An isoleucine on one strand of the target, a dUTP diphosphatase from Eubacteriales, is the landmark of this site: all three CDRs of the starting nanobody meet around it. The structures and outcomes here come from computational prediction, and none has been tested at the bench.

Target sequence: MKEIEVAVEICREGAKLPEYQNEWDSGMDVCAAEDVIIRPNETVIVPTGLKLAIPPGYEIQVRPRSGITLRTPLRISNSPGTIDAGYRDEVGIIITNTSAETGDSTEYYTVDSLGNKQGIYLIRKGDRIAQLVLQEVPRMRLKVVDSVAGIGTNRGGGFGSTGVNEREAKI

Starting nanobody: QVQLQESGGGLVQPGGSLRLSCAASGSISSSNIVGWYRQAPGKQREPVAISLSSGSTLYAEPVKGRFTISRDNAQNKVYLQMNSLKPEDTAVYYCWLQRGPFARSSWGQGTQVTVSS

Co-folded model of the target and the binder:
């Protein structure tokens, strides 16, 4: 199994290192470093207490945990979030609570809640809120050409209605 | 860097009342979430009362009906009125503030509340 070293700095007291939960997991689970309240239709950044030095040629993607997505209205707003190799600031998880408004509720829910409960969510310090997936990423070098139609296989019929380079295009 | 300063803790008999106050070094806007947590000996810090920007409040089950959170945004203060106090309310009480989209928490130093005869 190929392993790539990623330097990590802990920048909040008591922040947890990310961990693979099972041997063949593609991502490490990452934890919240603070308690955070997220109201219905609100987007917040949940701090992780981690700064990373990702080597060139790689990125880290912030992906959801399927259990949270299945059982709660919490969503990682920019999933997959991209952490570039040059990024040196604290990693934050951007979470939206997609709940409908619940009026004057006095209850809150957590990442362990079931049944897709609608309302206010509390992320607790130490909650596993996302996963980090290391990806190898080549850089593009663009070559401007007059047409791509003759490069490789042209399937034609792109958006359909007025396709211009079908084996049937008109212009 | 908002600093929070609690006051009003102390020793009180069961059934008594206390009012905790928290002064913030910076402005508290109506969009901020403020609250009180407590930590009893040997236990984890837990939320007690939270005031949302809309005026909605959340209370931990053991304190519902006995504690009331309020906020004075013009004075940058948050209060916790604690009535019908019980020995199990003995803890260090912390003021808490969540600000901005980065959800950075600010914590006070804590004030001791002791309920005993």
């Amino acid at each position: 199994m190929k392993e790539i070293e990623v330097a990590v700095e802990i920048c909040r007291e008591g922040a947890k290192l990310p961990e693979y939960q099972n041997e063949w997991d593609s991502g490490m689970d990452v934890c919240a470093a603070e308690d955070v309240i997220i109201r219905p239709n609100e987007t917040v950044i949940v701090p992780t207490g981690l700064k990373l030095a990702i080597p060139p040629g790689y990125e880290i993607q912030v992906r959801p945990r399927s259990g949270i997505t299945l059982r709660t209205p919490l969503r990682i707003s920019n999933s997959p979030g991209t952490i570039d190799a040059g990024y040196r600031d604290e990693v934050g998880i951007i979470i939206t609570n997609t709940s409908a408004e619940t009026g004057d509720s006095t209850e809150y829910y957590t990442v362990d809640s079931l049944g897709n409960k609608q309302g206010i969510y509390l992320i607790r310090k130490g909650d596993r809120i996302a996963q980090l997936v290391l990806q190898e990423v080549p850089r593009m070098r663009l070559k401007v050409v007059d047409s791509v139609a003759g490069i490789g296989t042209n399937r034609g019929g792109g958006f359909g209605s007025t396709g211009v380079n079908e084996r049937e295009a008109k212009i | 860097q908002v600093q929070l300063q609690e006051s009003g803790g102390g020793l009180v008999q069961p059934g008594g009342s206390l009012r905790l106050s928290c002064a913030a070094s910076g402005s508290i806007s109506s969009s901020n979430i403020v609250g009180w947590y407590r930590q009893a000996p040997g236990k984890q810090r837990e939320p007690v009362a939270i005031s949302l920007s809309s005026g909605s409040t959340l209370y931990a089950e053991p304190v519902k009906g006995r504690f009331t959170i309020s906020r004075d945004n013009a004075q940058n203060k948050v209060y916790l009125q604690m009535n019908s106090l019980k020995p199990e309310d003995t803890a260090v009480y912390y003021c808490w503030l969540q600000r901005g989209p980065f959800a950075r928490s600010s914590w006070g130093q804590g004030t001791q509340v002791t309920v005993s005869s």

Numbering runs straight along each chain, with no antibody scheme. That isoleucine is target I37, contacted by the binder's I33 (CDR1), I50 (CDR2), W96 and Q98 (CDR3). Nearby, framework Y37 hydrogen-bonds to target D35, and CDR2's L52 and S53 meet target R39. Every swap below is in the binder, and each mutant is compared with the template, meaning the best design up to that point.

The first mutant is I33->V/F102->Y. I33 lies against target I37 and R39, and F102 in CDR3 rests on target I45. Predicted binding is essentially unchanged, so the template stays. V33 only grazes R39, while Y102 adds target P47, so a small loss and a small gain may cancel.

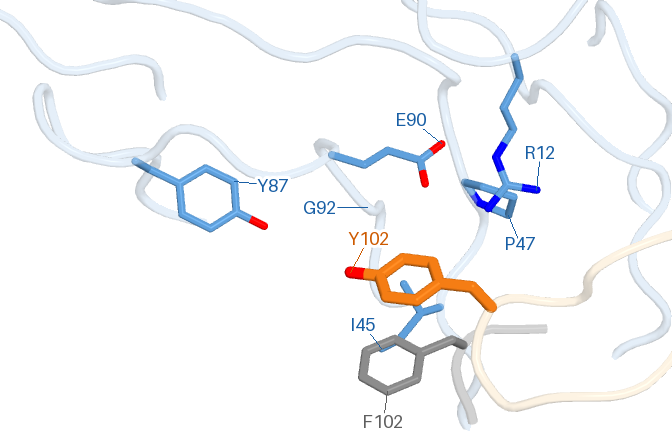
F102->Y near target I45 and P47, with the old side chain in gray, the new one in orange and target residues in blue. Dashes in these pictures mark polar contacts in a single prediction; the text goes by what most predictions agree on, which may be fewer bonds.

In L58->A/S105->Y, CDR2's L58 starts against target T106, Y108 and I120, while CDR3's S105 touches target E34 and hydrogen-bonds to the D35 backbone. This ranks better, and both swaps enter the template. Y105 lies along target D35 and V36, bonding to both backbones. A58 keeps only target Y108, which now also meets the binder's I50 and P47. Trimming the leucine may let that tyrosine settle closer, though either swap could supply the gain.

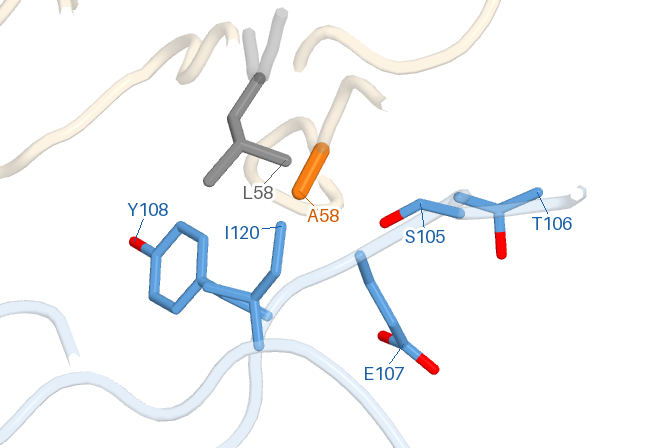
L58->A beside target T106, Y108 and I120.

Next comes P101->T/A103->R, both in CDR3. P101 makes a backbone hydrogen bond with target I45, and A103 touches target V36. Predicted binding is sharply reduced, and no reliable complex emerges. Arginine is long and charged for such a hydrophobic spot, and losing proline may also loosen the loop.

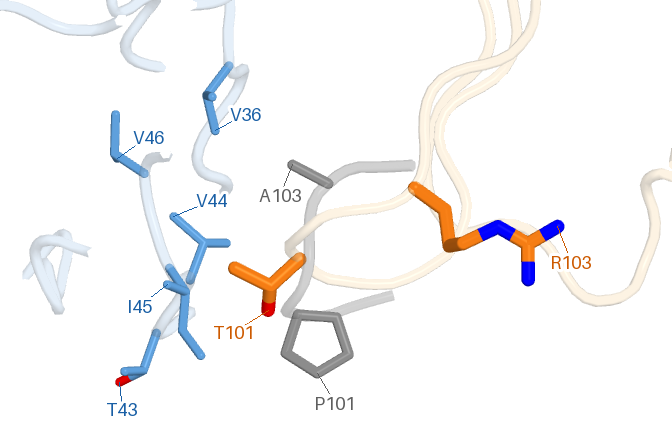
P101->T/A103->R laid onto the template's pose, near target V36, V44 and I45.

I50->L/A58->F alters two CDR2 residues that contact target Y108, with I50 also reaching target I37. The mutant ranks far worse. Its placement is uncertain, perhaps because phenylalanine crowds Y108 or because leucine branches in the wrong place to fit against I37.

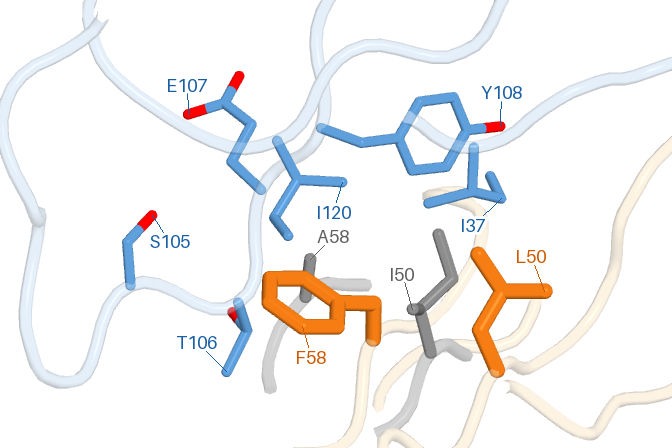
I50->L/A58->F with target I37, Y108 and I120.

With I33->H/A103->V, the residues replaced are the isoleucine on target I37 and R39 and the alanine on target V36. Predicted binding is greatly improved, making this the template. H33 keeps both contacts and adds a hydrogen bond to target E42. V103 touches target V36 and V44, and its backbone bonds to target R12 and the I45 backbone. Next door, F102 spreads onto target P47, E90 and G92, although Y105 gives up its hydrogen bonds. Valine favors an extended backbone and plausibly seats CDR3 along the target strand, while histidine offers the glutamate a polar partner. Their shares of the gain can't be separated.

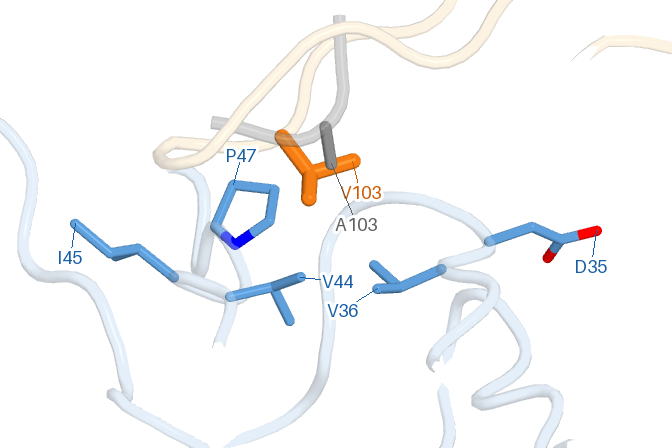
A103->V next to target V36, V44 and I45.

S56->D/F102->A changes a CDR2 serine that just brushes target G103 and the phenylalanine covering target I45, P47, E90 and G92. It ranks much worse. D56 finds no lasting partner, A102 scarcely reaches I45, and V103 loses its backbone hydrogen bonds. Removing the ring is the likelier cause, since it may brace the neighboring backbone.

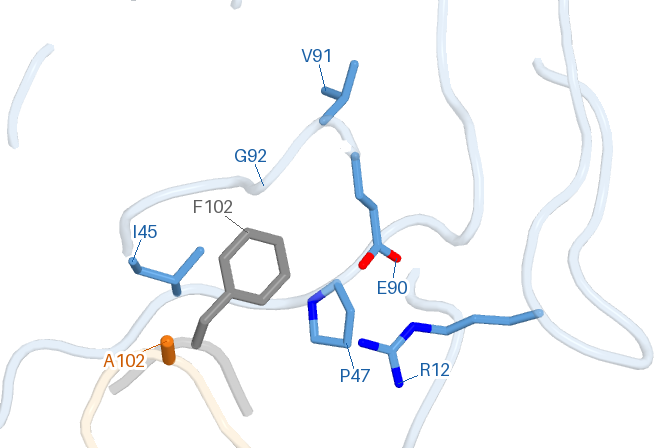
F102->A facing target I45, P47, E90 and G92.

In A58->Q/V103->Y, the alanine is by now only lightly touching the target's T106 to Y108 stretch and I120, while the valine sits on target V36 and V44. The result is a large reduction in predicted binding, with no dependable pose. Both swaps add bulk, and a tyrosine at 103 could push the loop out of hydrogen-bonding range.

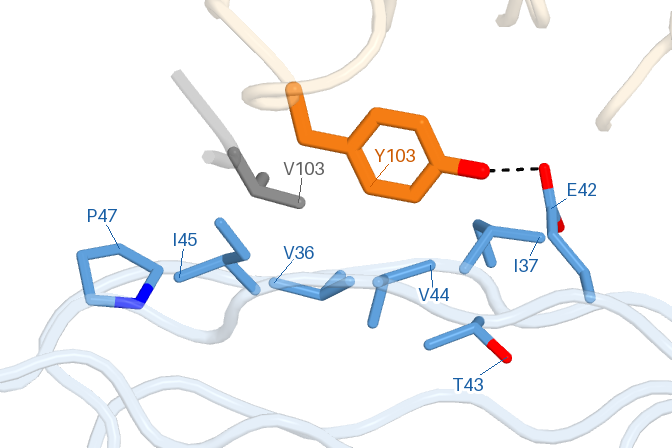
V103->Y among target V36, I37, V44 and I45.

H33->V/F102->Y replaces the histidine bonded to target E42 and the ring over target I45 and P47. This ranks far worse, and the model cannot place the nanobody with confidence. The same two residues were tolerated in the starting design, but here there is more to lose: valine cannot bond to E42, and a hydroxyl may not suit the ring's more extensive fit.

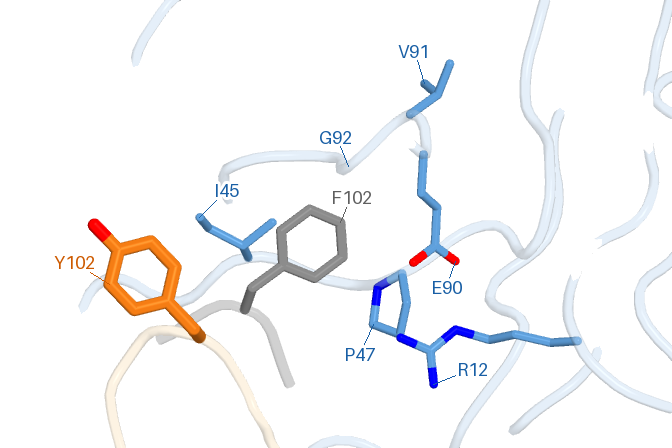
F102->Y near target I45, P47, E90 and G92.

Then there is S56->K/V103->L, pairing the serine at the rim, near target G103, with the valine on target V36 and V44. Predicted binding is strongly reduced and the docking becomes unreliable. Since S56 does so little, suspicion falls on leucine, which is hydrophobic like valine but longer and differently branched. The lysine isn't cleared, though.

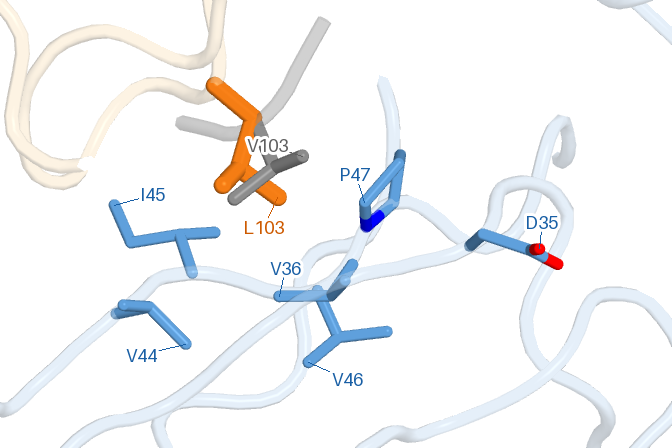
V103->L beside target V36, V44 and I45.

F102->Y/V103->A takes on the adjacent CDR3 residues that together cover target V36, V44, I45 and P47. The mutant ranks much worse. Y102 holds only I45, and A103 only V36, with the backbone bonds at 103 gone. This resembles the sparse interface from before valine arrived, suggesting that the two positions settle in together.

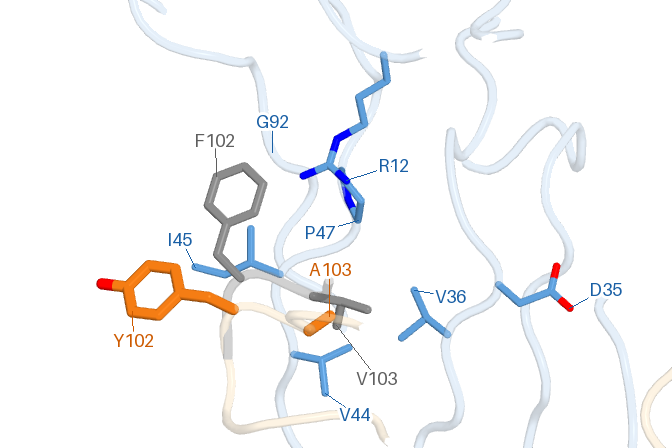
F102->Y/V103->A with target V36, V44, I45 and P47.

Over in CDR2, T57->F/Y59->F swaps a threonine that skims target S105 and T106 and a tyrosine whose backbone pairs with that of T106. Predicted binding is improved, and both phenylalanines are carried forward. F59 keeps the backbone bond, and F57 adds only a faint touch on target I120. Elsewhere, the binder's S54 reaches target R39 and K64 reaches target E107. A subtle shift of the loop is possible, but the swapped residues' own contacts don't explain the gain.

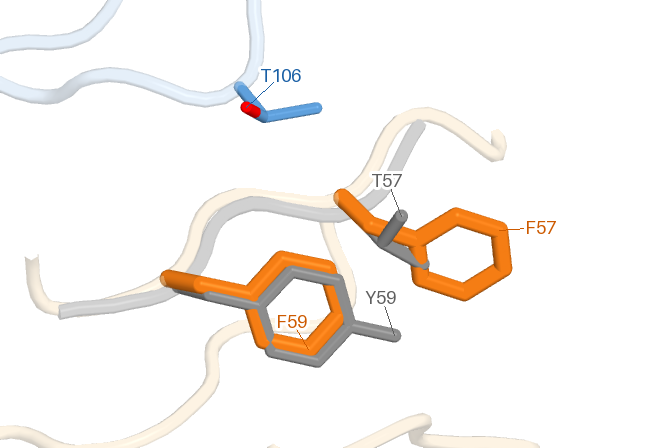
T57->F/Y59->F alongside target T106.

W96->Y/V103->L changes the tryptophan against target I37 and the valine against target V36 and V44. It ranks far worse, with no trustworthy binding mode. Leucine at 103 has now accompanied a large drop with different partners, which strengthens the case against it and leaves the effect of Y96 unknown.

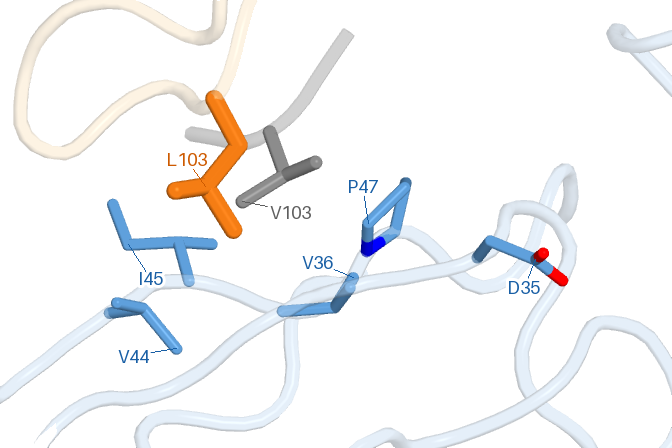
V103->L near target D35, V36, V44 and I45.

In H33->Y/S54->R, both original residues touch target R39, and the histidine also contacts target I37 and E42. Predicted binding is heavily reduced, and no convincing pose is found. Tyrosine may be too long to reproduce the E42 bond, and R54 would put a positive charge beside the target's arginine.

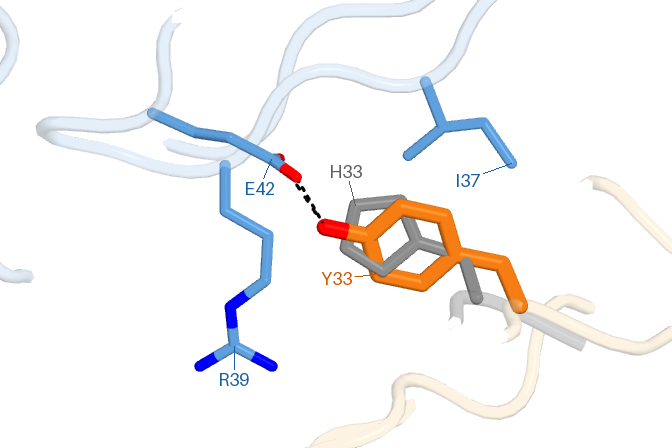
H33->Y with target I37, R39 and E42.

P101->I/R104->Q replaces the proline whose backbone bonds to target I45 and a CDR3 arginine sitting close to the like-charged target R12. The ranking is much worse. Neither new residue keeps a stable contact, and F102 slips off target P47, E90 and G92. Removing a repulsion ought to help, so the likelier problem is losing proline's hold on the loop shape.

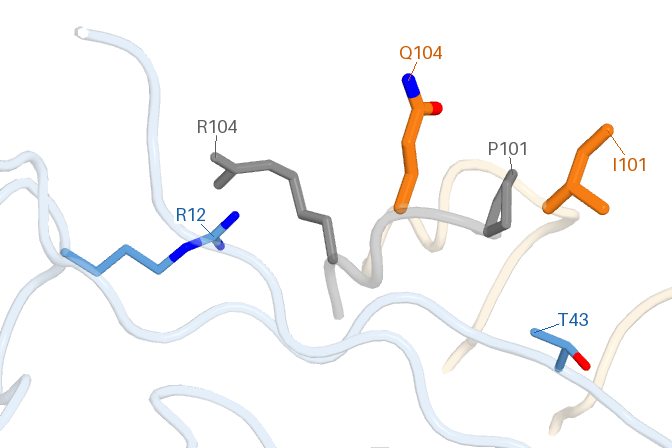
P101->I/R104->Q near target R12 and T43.

For Q98->V/F102->W, the glutamine lies on target V36 and I37 and bonds to the I37 backbone, while the phenylalanine spans target I45 to G92 by way of P47 and E90. Predicted binding is greatly reduced, leaving the pose in doubt. Valine has no amide for that bond, and tryptophan may overfill the phenylalanine's space.

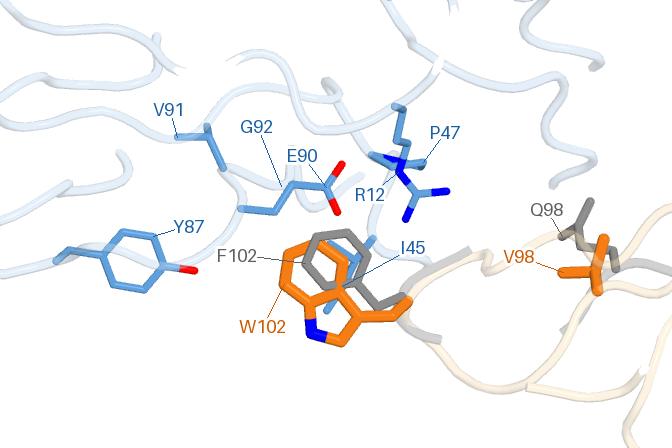
Q98->V/F102->W, with target I45, P47, E90 and G92.

S53->G/Y105->F removes two hydroxyls, one from a serine bonded to target R39 and one from a tyrosine resting on target D35. It ranks about the same, and the template is kept. G53 has no regular contact, while F105 lies on target E34 and D35. Neither hydroxyl seems essential at this stage.

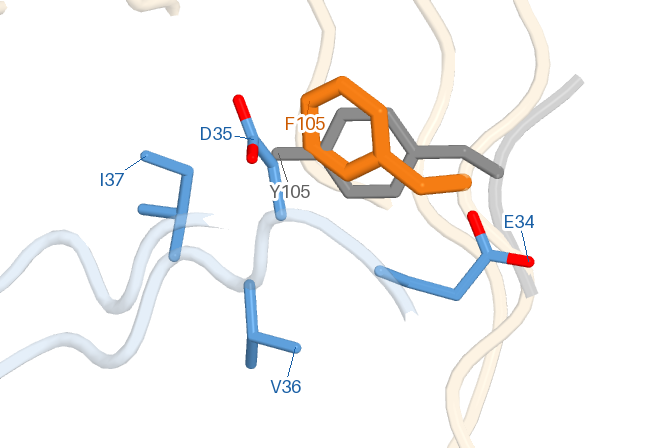
Y105->F beside target E34, D35 and V36.

F57->N/Q98->M changes the ring that lightly meets target S105, T106 and I120, plus the glutamine bonded to the target's I37 backbone. It ranks far worse and yields no well-defined complex. Methionine approximates glutamine's size without its amide, again pointing to that hydrogen bond, although N57 may contribute.

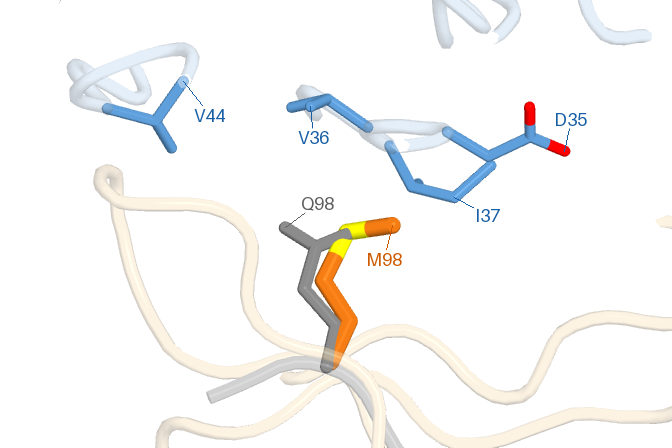
Q98->M laid onto the template's pose, near target V36, I37 and V44.

In S54->E/F102->V, the serine touches target R39 and the phenylalanine covers target I45, P47, E90 and G92. Predicted binding is reduced. E54 forms a salt bridge with R39, but V102 reaches only I45, and V103 loses target V44. The new charge pair apparently cannot repay the lost ring.

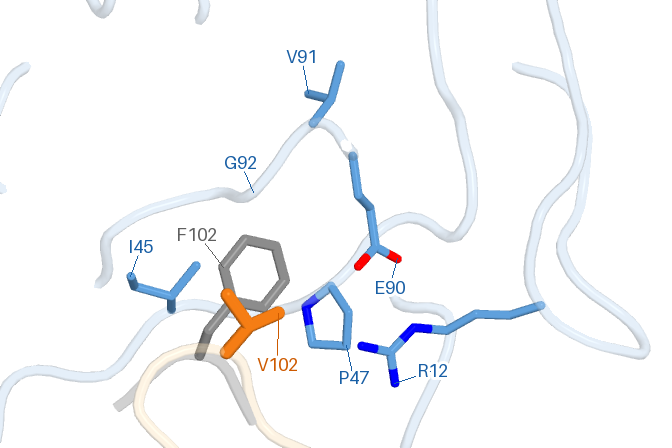
S54->E/F102->V, showing position 102 with target I45, P47, E90 and G92.

The best design overall is therefore I33->H/T57->F/L58->A/Y59->F/A103->V/S105->Y. It ranks far better than the start, and its interface is predicted with confidence.

Final nanobody: QVQLQESGGGLVQPGGSLRLSCAASGSISSSNHVGWYRQAPGKQREPVAISLSSGSFAFAEPVKGRFTISRDNAQNKVYLQMNSLKPEDTAVYYCWLQRGPFVRYSWGQGTQVTVSS

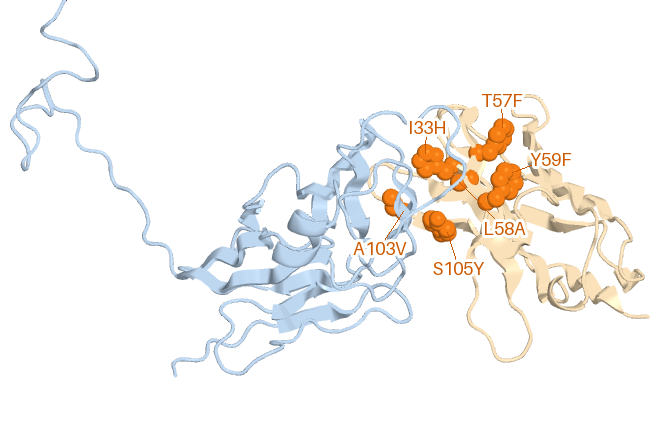
The whole final complex, with the target in pale blue, the binder in pale orange and side chains that differ from the start as orange spheres.

What the predictions favor, bearing in mind that all swaps came in pairs, is above all a CDR3 fitted closely along the target's strands. That means proline at 101, phenylalanine at 102 over target I45 and P47, and valine at 103 on target V36 and V44, with backbone bonds to I45. Around target I37, they favor keeping I50 and W96, a glutamine at 98 to bond with the backbone, and a histidine at 33 to reach target E42. Alanine suits position 58 beside target Y108, phenylalanines suit 57 and 59 for unclear reasons, and either tyrosine or phenylalanine serves at 105.

The changes to avoid, by these predictions, are resizing 102 or 103 once they fit together, replacing the proline, removing the polar groups at 33 and 98, and probably adding bulk at 58. Near target R39, the hydrogen bond from S53 looks dispensable, and a salt bridge from 54 is not expected to make up for lost hydrophobic packing in CDR3.